# Fitting a minibinder to the helical face of Mini-ribonuclease 3

The surface covered by this binder, on Mini-ribonuclease 3 from Oscillospiraceae, is built from helices and mixes nonpolar side chains with glutamines and positively charged residues. A 71-residue minibinder lies against it, mainly through its first helix. All structures and binding outcomes here come from computation rather than measurement.

Target sequence: MTTGGTVTLEIENITNAKQMSPLTLAFLGDAVFELMVRERLIQKGNAPVNKLHKQAVKMVCAAAQAQAVQVLMPFLTEEEAAVYKRGRNTHNNVPKNADPAEYRAATGLETLFGFLHVKGDTNRVRELFEAICNHMQD

Starting binder: QEEPFTEQDLLNFFEDVNAETGGFKYQVLDYIKKYGDDPEKIKELAKEAFEEMLKKIEKAFEELLKKIEAQ

The predicted pose of the binder on its target:
């Protein structure tokens, strides 16, 4: 049985996502968000792998994720917004040529997606991802 | 609340403002797309979205003030 038409990675026995470090959650959320992006790209049909890589980079780069945060902000619950801010505000090393605000926003987004995934709230992950895609396609 | 105020706390507040105003922008753009021939509906929804944005920005500013007071 599939949930929402995406590949679902089940994480069991993790009962306290709120206590996981934001960087750990972002580590996982990076993969969750990239999986959603890649699944969406192949659902559009066949394309050469080099084109798929370029399209994926455009959607997962810090600037795109920072824009995705803006799209999502009105729809986040208080808990979700707090999780996003925990990840955004966590100290990490910003790459030399990255915009610090965009990189921090991207980390917050990944923390949020990791948090929801660890909780097993895959319907919410899909719902938020679809909201992002609706704005980025237009 | 017990952490000292830093320059980054001020920058965090502006990052909050940027996210909230961006969210408002995308909401109104969606309303225009969906209700393009109904300006009264767009006006009603935009006003509600603007008020929600202001509440969230005010809350973020209050959190900044608490950090300033705690130093």
């Amino acid at each position: 049985m599939t949930t929402g038409g995406t590949v679902t990675l089940e994480i069991e026995n993790i009962t306290n996502a709120k206590q996981m470090s934001p960087l750990t959650l972002a580590f996982l959320g990076d993969a969750v968000f990239e999986l959603m992006v890649r699944e969406r790209l192949i659902q559009k049909g066949n394309a050469p792998v080099n084109k798929l890589h370029k399209q994926a980079v455009k959607m997962v780069c810090a600037a795109a994720q920072a824009q995705a945060v803006q799209v999502l902000m009105p729809f986040l619950t208080e808990e979700e917004a707090a999780v996003y801010k925990r990840g955004r505000n966590t100290h990490n090393n910003v790459p030399k040529n990255a915009d610090p605000a965009e990189y921090r926003a991207a980390t917050g987004l990944e923390t949020l997606f990791g948090f929801l995934h660890v909780k097993g709230d895959t319907n919410r992950v899909r719902e938020l991802f679809e909201a992002i895609c609706n704005h980025m396609q237009d | 609340q017990e952490e000292p105020f830093t320059e980054q706390d001020l920058l965090n507040f502006f990052e909050d403002v940027n996210a909230e105003t961006g969210g408002f922008k995308y909401q109104v753009l969606d309303y225009i797309k969906k209700y393009g021939d109904d300006p009264e509906k767009i006006k009603e929804l935009a006003k509600e979205a603007f008020e929600e944005m202001l509440k969230k920005i005010e809350k973020a500013f209050e959190e900044l003030l608490k950090k300033i007071e705690a130093q």

Each candidate makes one or more replacements in the working design, the best binder so far, and is compared with it.

## D30G

How is predicted binding affected by D30G?

Result: It isn't, really. The binder's D30 rests against the target's H135, and glycine gives up that contact, which suggests it contributes little. The starting binder remains the working design.

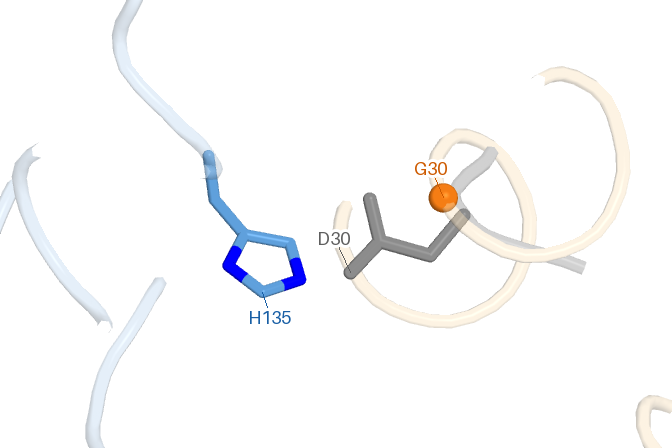
D30G beside the target's H135, with the old side chain in gray, the new one in orange and target residues in blue. The close-ups each come from a single predicted structure, whose polar contacts are dashed; a bond that most other predictions lack is treated as absent in the text.

## N18K, E20V and G23E

Does the candidate with N18K, E20V and G23E retain less predicted affinity than the working design?

Result: Yes, far less, and it is dropped. Originally, the binder's N18 and G23 make backbone hydrogen bonds with the target's Q70, while E20 lies against the target's M73. The candidate cannot be placed reliably, and no single replacement can be blamed.

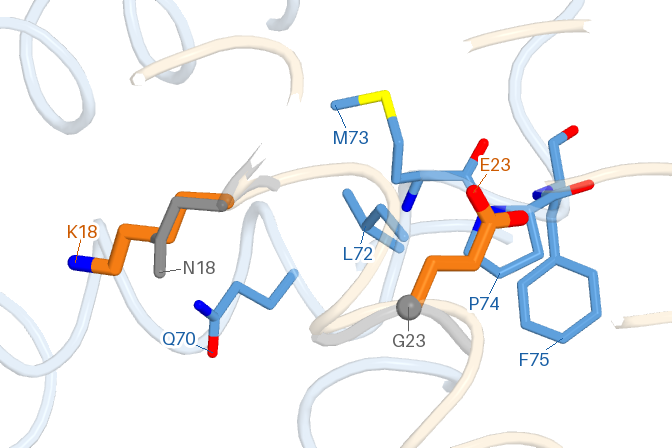
G23E and N18K, overlaid on the earlier pose, near the target's Q70, M73 and P74.

## E20Y

Is E20Y expected to be deleterious to binding?

Result: No, it is advantageous, and it is kept. Tyrosine preserves the contact with the target's M73 and adds a hydrogen bond to its K85. An aromatic ring probably suits methionine better than a charged group does. The gain comes despite a lost salt bridge between the binder's K59 and the target's E78.

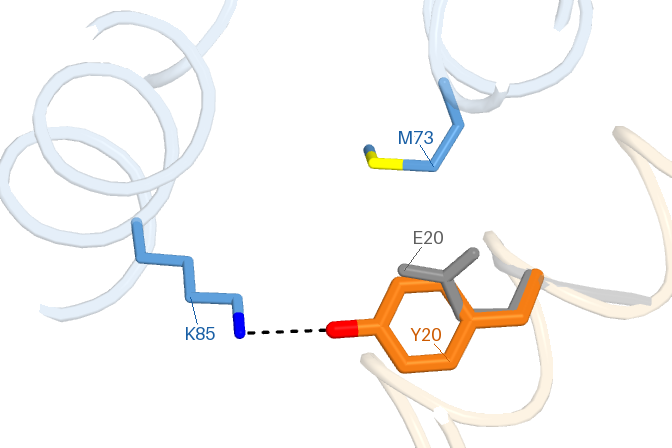
E20Y with the target's M73 and K85.

## N12Y

What consequence does N12Y have for modelled binding?

Result: Essentially none, so it is not adopted. Asparagine hydrogen-bonds to the target's R104, whereas tyrosine leans on the target's N89 and bonds to its backbone. The trade appears to be even.

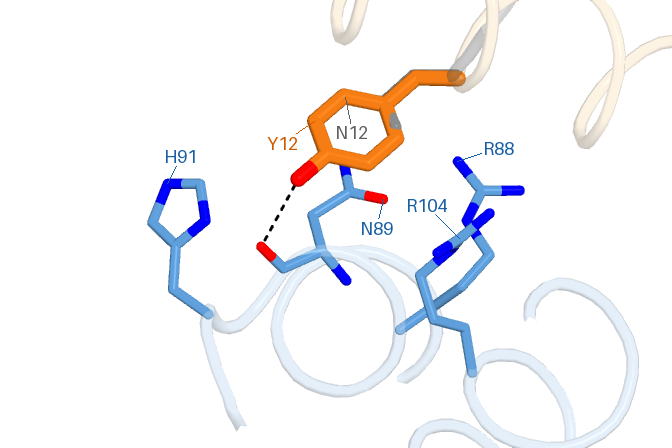
N12Y among the target's R88, N89 and R104.

## D16G

What is the impact of D16G on predicted binding strength?

Result: It falls steeply, and D16 stays. This binder aspartate forms salt bridges with the target's K85 and R88; with glycine, no dependable binding arrangement emerges. Losing the charge is a likely cause, though glycine may also loosen the helix.

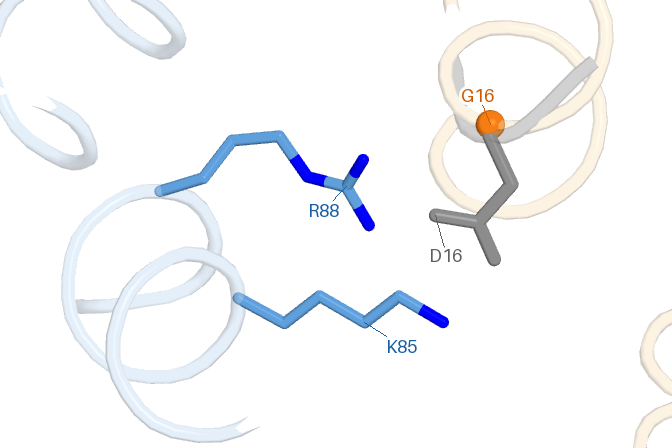
D16G, superimposed on the earlier pose, with the target's K85 and R88.

## E15Y, A19L and G23Q

How is computed binding affected by E15Y, A19L and G23Q together?

Result: Very negatively, and all are discarded. In the working design, E15 pairs with the target's R88 and R104, A19 touches its M73, and G23 grazes its Q70 and P74. The candidate removes a charge and adds bulk at once, and its placement is too uncertain to show which matters.

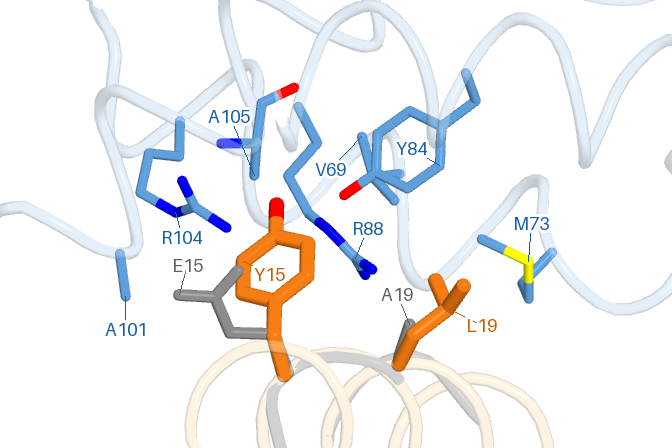
E15Y and A19L, overlaid on the earlier pose, near the target's M73, Y84, R88 and R104.

## A19E

Does the A19E candidate retain less predicted affinity than the working design?

Result: No, it holds more, and becomes the working design. Alanine reaches only the target's M73. Glutamate lies against the target's V69, M73 and Y84, hydrogen-bonds to Y84 and forms a salt bridge with R88. Its carbon stem and charged tip seem well matched to this partly greasy, partly polar spot.

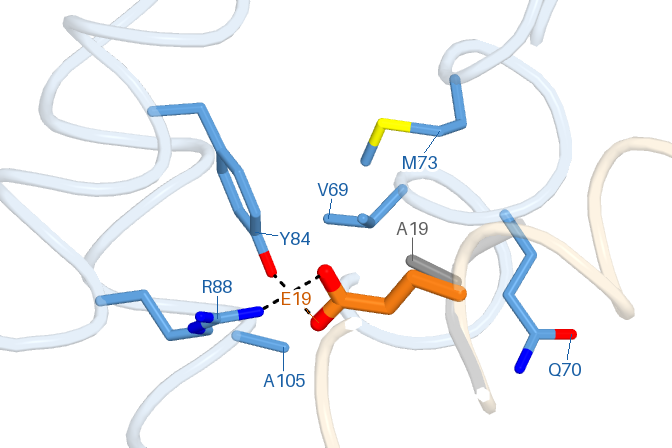
A19E with the target's V69, M73, Y84 and R88.

## K25E

Is K25E deleterious to modelled binding?

Result: Yes, so K25 is retained. The lysine only brushes the target's Q70, and glutamate makes no lasting contact with the target. So small a change in contacts does not explain the decline.

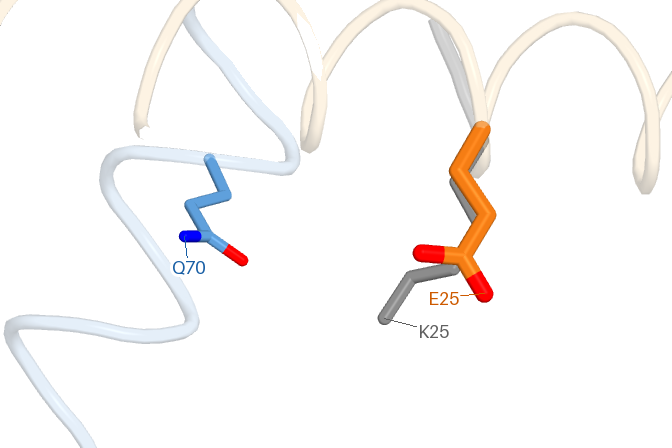
K25E near the target's Q70.

## Q27L

What consequence does Q27L have for predicted binding?

Result: Binding becomes stronger, and L27 is carried forward. Glutamine sits against the target's P74, while leucine covers both P74 and F75. Proline and phenylalanine offer a nonpolar surface, which plausibly favors a hydrocarbon side chain over an amide.

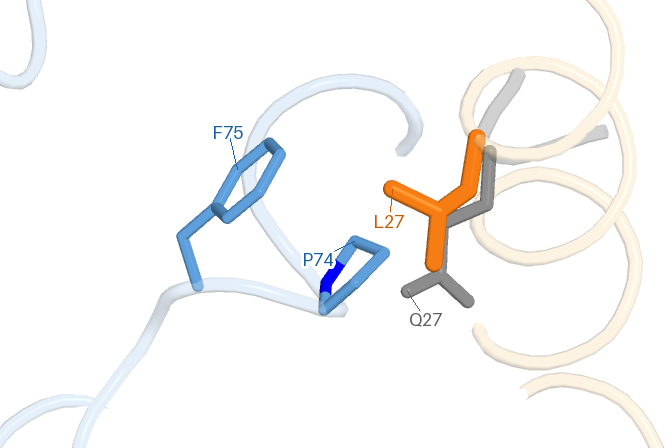
Q27L with the target's P74 and F75.

## G22T

What is the impact of G22T on computed binding strength?

Result: It drops sharply, and G22 stays. Threonine presses on the target's Q70, which glycine only skims. Meanwhile, the binder's E19 loses the target's V69, and the binder's Y26 loses both its packing and its hydrogen bond with the target's Q67. The added bulk probably nudges the helix out of place.

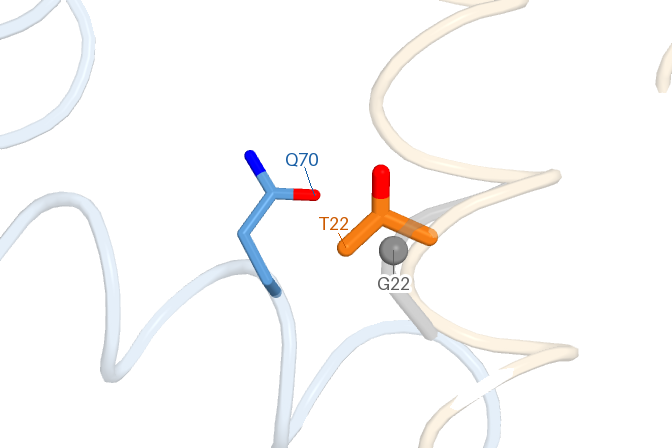
G22T beside the target's Q70.

## E15P

How is predicted binding affected by E15P?

Result: Very negatively, and it is rejected. Proline still touches the target's R88 but cannot make glutamate's salt bridges to R88 and R104. It also lacks the backbone NH that a helix uses for hydrogen bonding, so distortion may add to the cost.

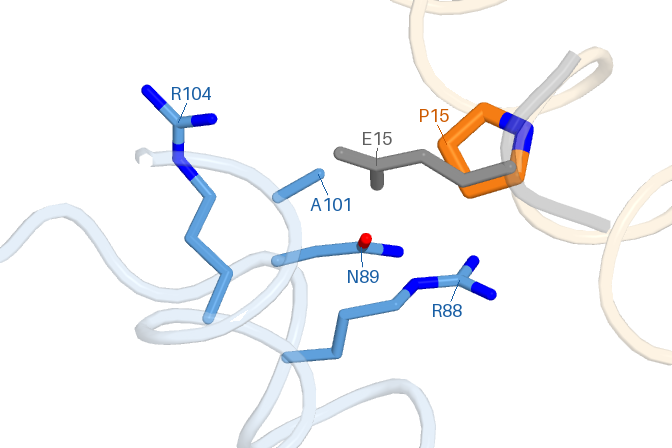
E15P with the target's R88 and R104.

## G23Q

Does the G23Q candidate retain less modelled affinity than the working design?

Result: Yes, much less, so G23 remains. Glycine lies just against the target's Q70 and P74, and glutamine leaves the binder without a trustworthy placement, perhaps for lack of room. This replacement alone could account for the earlier loss with E15Y and A19L.

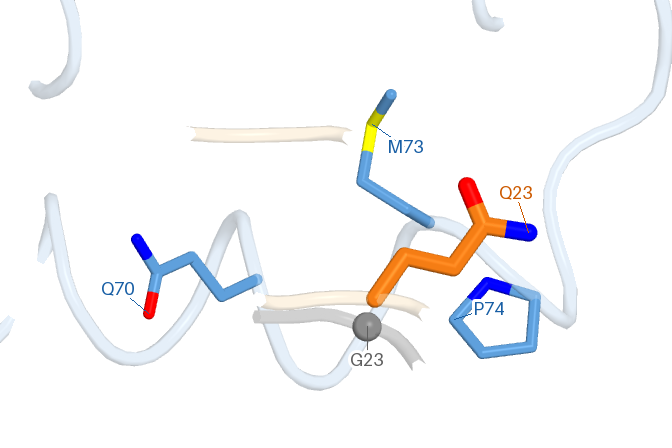
G23Q near the target's Q70, M73 and P74.

## E19A

Is E19A predicted to be deleterious to binding?

Result: Yes, and E19 is kept. Returning to alanine preserves contact with the target's M73 but forfeits V69, Y84 and the salt bridge to R88. The reversal supports glutamate's value here, now with L27 also in the binder.

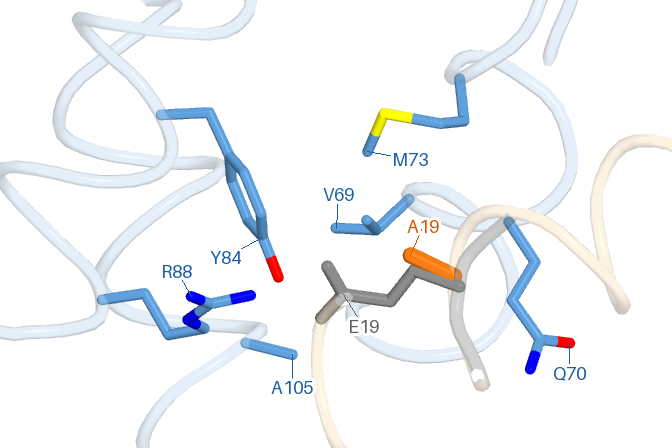
E19A with the target's V69, M73, Y84 and R88.

## D16W, Y26S and L27I

What consequence do D16W, Y26S and L27I have for predicted binding?

Result: Binding becomes far weaker, and none is adopted. The replacements remove the binder's acidic partner for the target's K85 and R88, take away the ring lying across its Q67, Q70, V71 and H135, and reshape the side chain on its P74 and F75. No reliable complex emerges, and the effects cannot be separated.

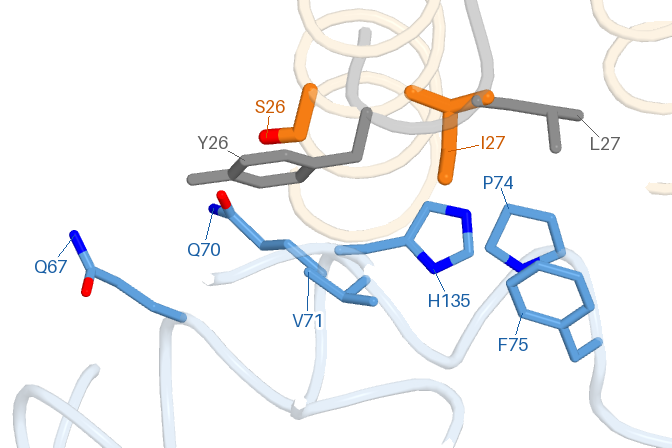
Y26S and L27I, superimposed on the earlier pose, near the target's Q67, V71, P74 and F75.

## N12Y, E15D and N18R

What is the impact of N12Y, E15D and N18R on predicted binding strength?

Result: It increases, and all three enter the working design. The binder's Y12 again trades a hydrogen bond to the target's R104 for one to the N89 backbone. D15 keeps the salt bridges to the target's R88 and R104 with a shorter side chain. R18, like asparagine, only brushes the target's Q70, and also grazes A101. N12Y was neutral alone in an earlier design, and these contacts do not reveal the source of the gain.

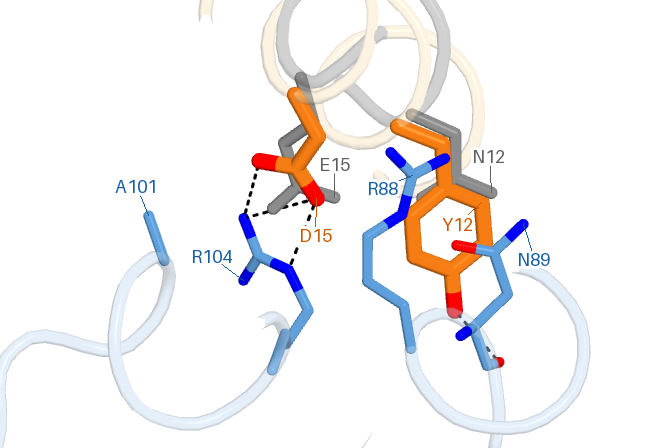
E15D and N12Y with the target's R88, N89 and R104.

## G23Y

How is modelled binding affected by G23Y?

Result: Very negatively, and glycine stays. Tyrosine makes fuller contact with the target's Q70 and P74, but the binder's L27 leaves the target's P74 and F75, and its Y20 loses the hydrogen bond to the target's K85. The ring seems to act as a wedge, consistent with the losses in every candidate that enlarges this position.

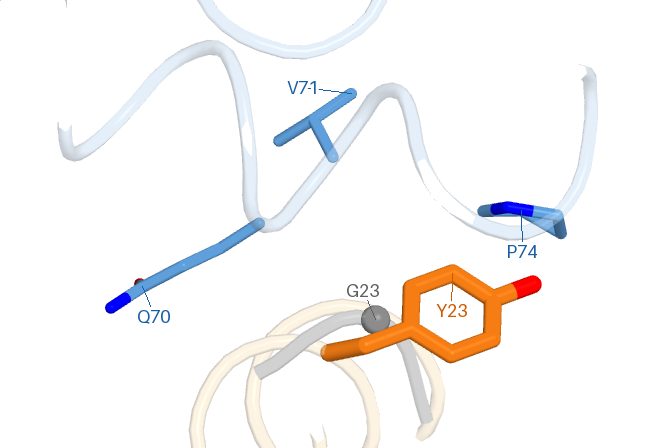
G23Y with the target's Q70, V71 and P74.

## Y26F

Does the Y26F candidate retain less predicted affinity than the working design?

Result: No, about the same, and Y26 stays. Phenylalanine loses the hydrogen bond to the target's Q67 but still covers its Q67, Q70 and V71, and touches H135 too. The hydroxyl appears dispensable when the ring remains.

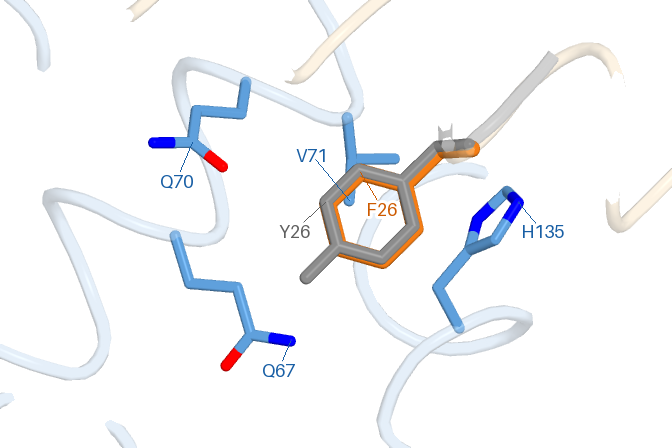
Y26F with the target's Q67, Q70, V71 and H135.

## R18L, E19M and G22L

Are R18L, E19M and G22L expected to be deleterious to binding?

Result: Yes, severely, and they are set aside. The binder's R18 and G22 only skim the target's Q70, while E19 bonds to its Y84 and R88. The candidate's placement is uncertain. Losing the glutamate and crowding position 22 both echo earlier losses, but neither is isolated here.

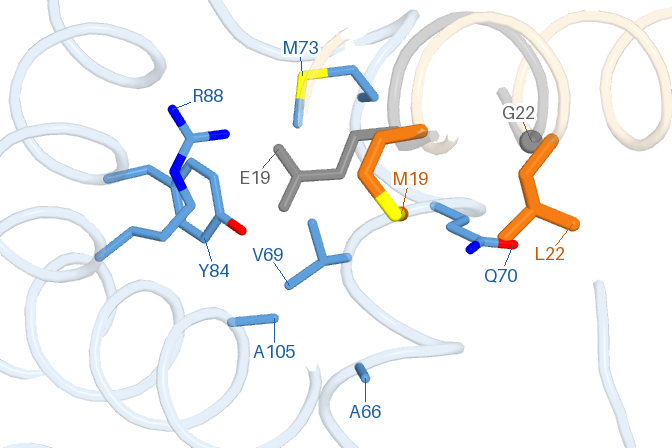
E19M and G22L, overlaid on the earlier pose, near the target's Q70, M73, Y84 and R88.

## What this target wants from a binder

The best design overall carries N12Y, E15D, N18R, A19E, E20Y and Q27L. It is predicted to bind far better than the starting binder, with a confidently modelled interface.

Final binder: QEEPFTEQDLLYFFDDVREYTGGFKYLVLDYIKKYGDDPEKIKELAKEAFEEMLKKIEKAFEELLKKIEAQ

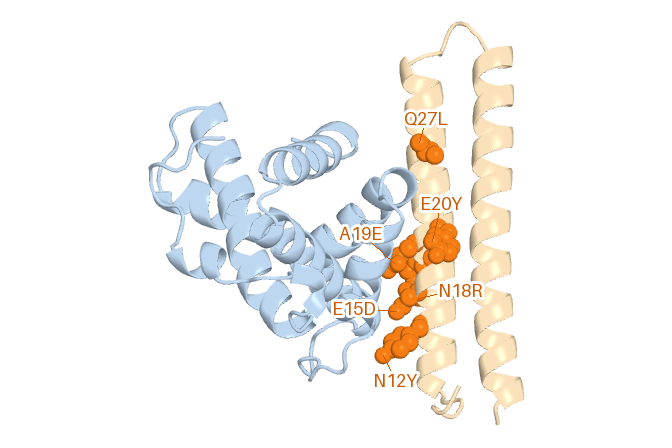
The whole final complex, with the target in pale blue, the binder in pale orange and side chains that differ from the start as orange spheres.

The predictions favor acidic residues at binder positions 15, 16 and 19, facing the target's K85, R88 and R104. Glutamate at 19 also reaches the target's V69, M73 and Y84. Around these charges, they favor tyrosine at 20 against the target's M73 and K85, and leucine at 27 on its P74 and F75. Either tyrosine or phenylalanine serves at 26, over the target's Q67, Q70 and V71.

Binder positions 12 and 30 look more forgiving, while lysine is preferred to glutamate at 25 for unclear reasons. The changes to avoid, by these predictions, are removing the acidic side chains, putting proline at 15, and enlarging the glycines at 22 and 23, where the binder's helix passes close to the target's Q70 and a new contact can displace more useful ones.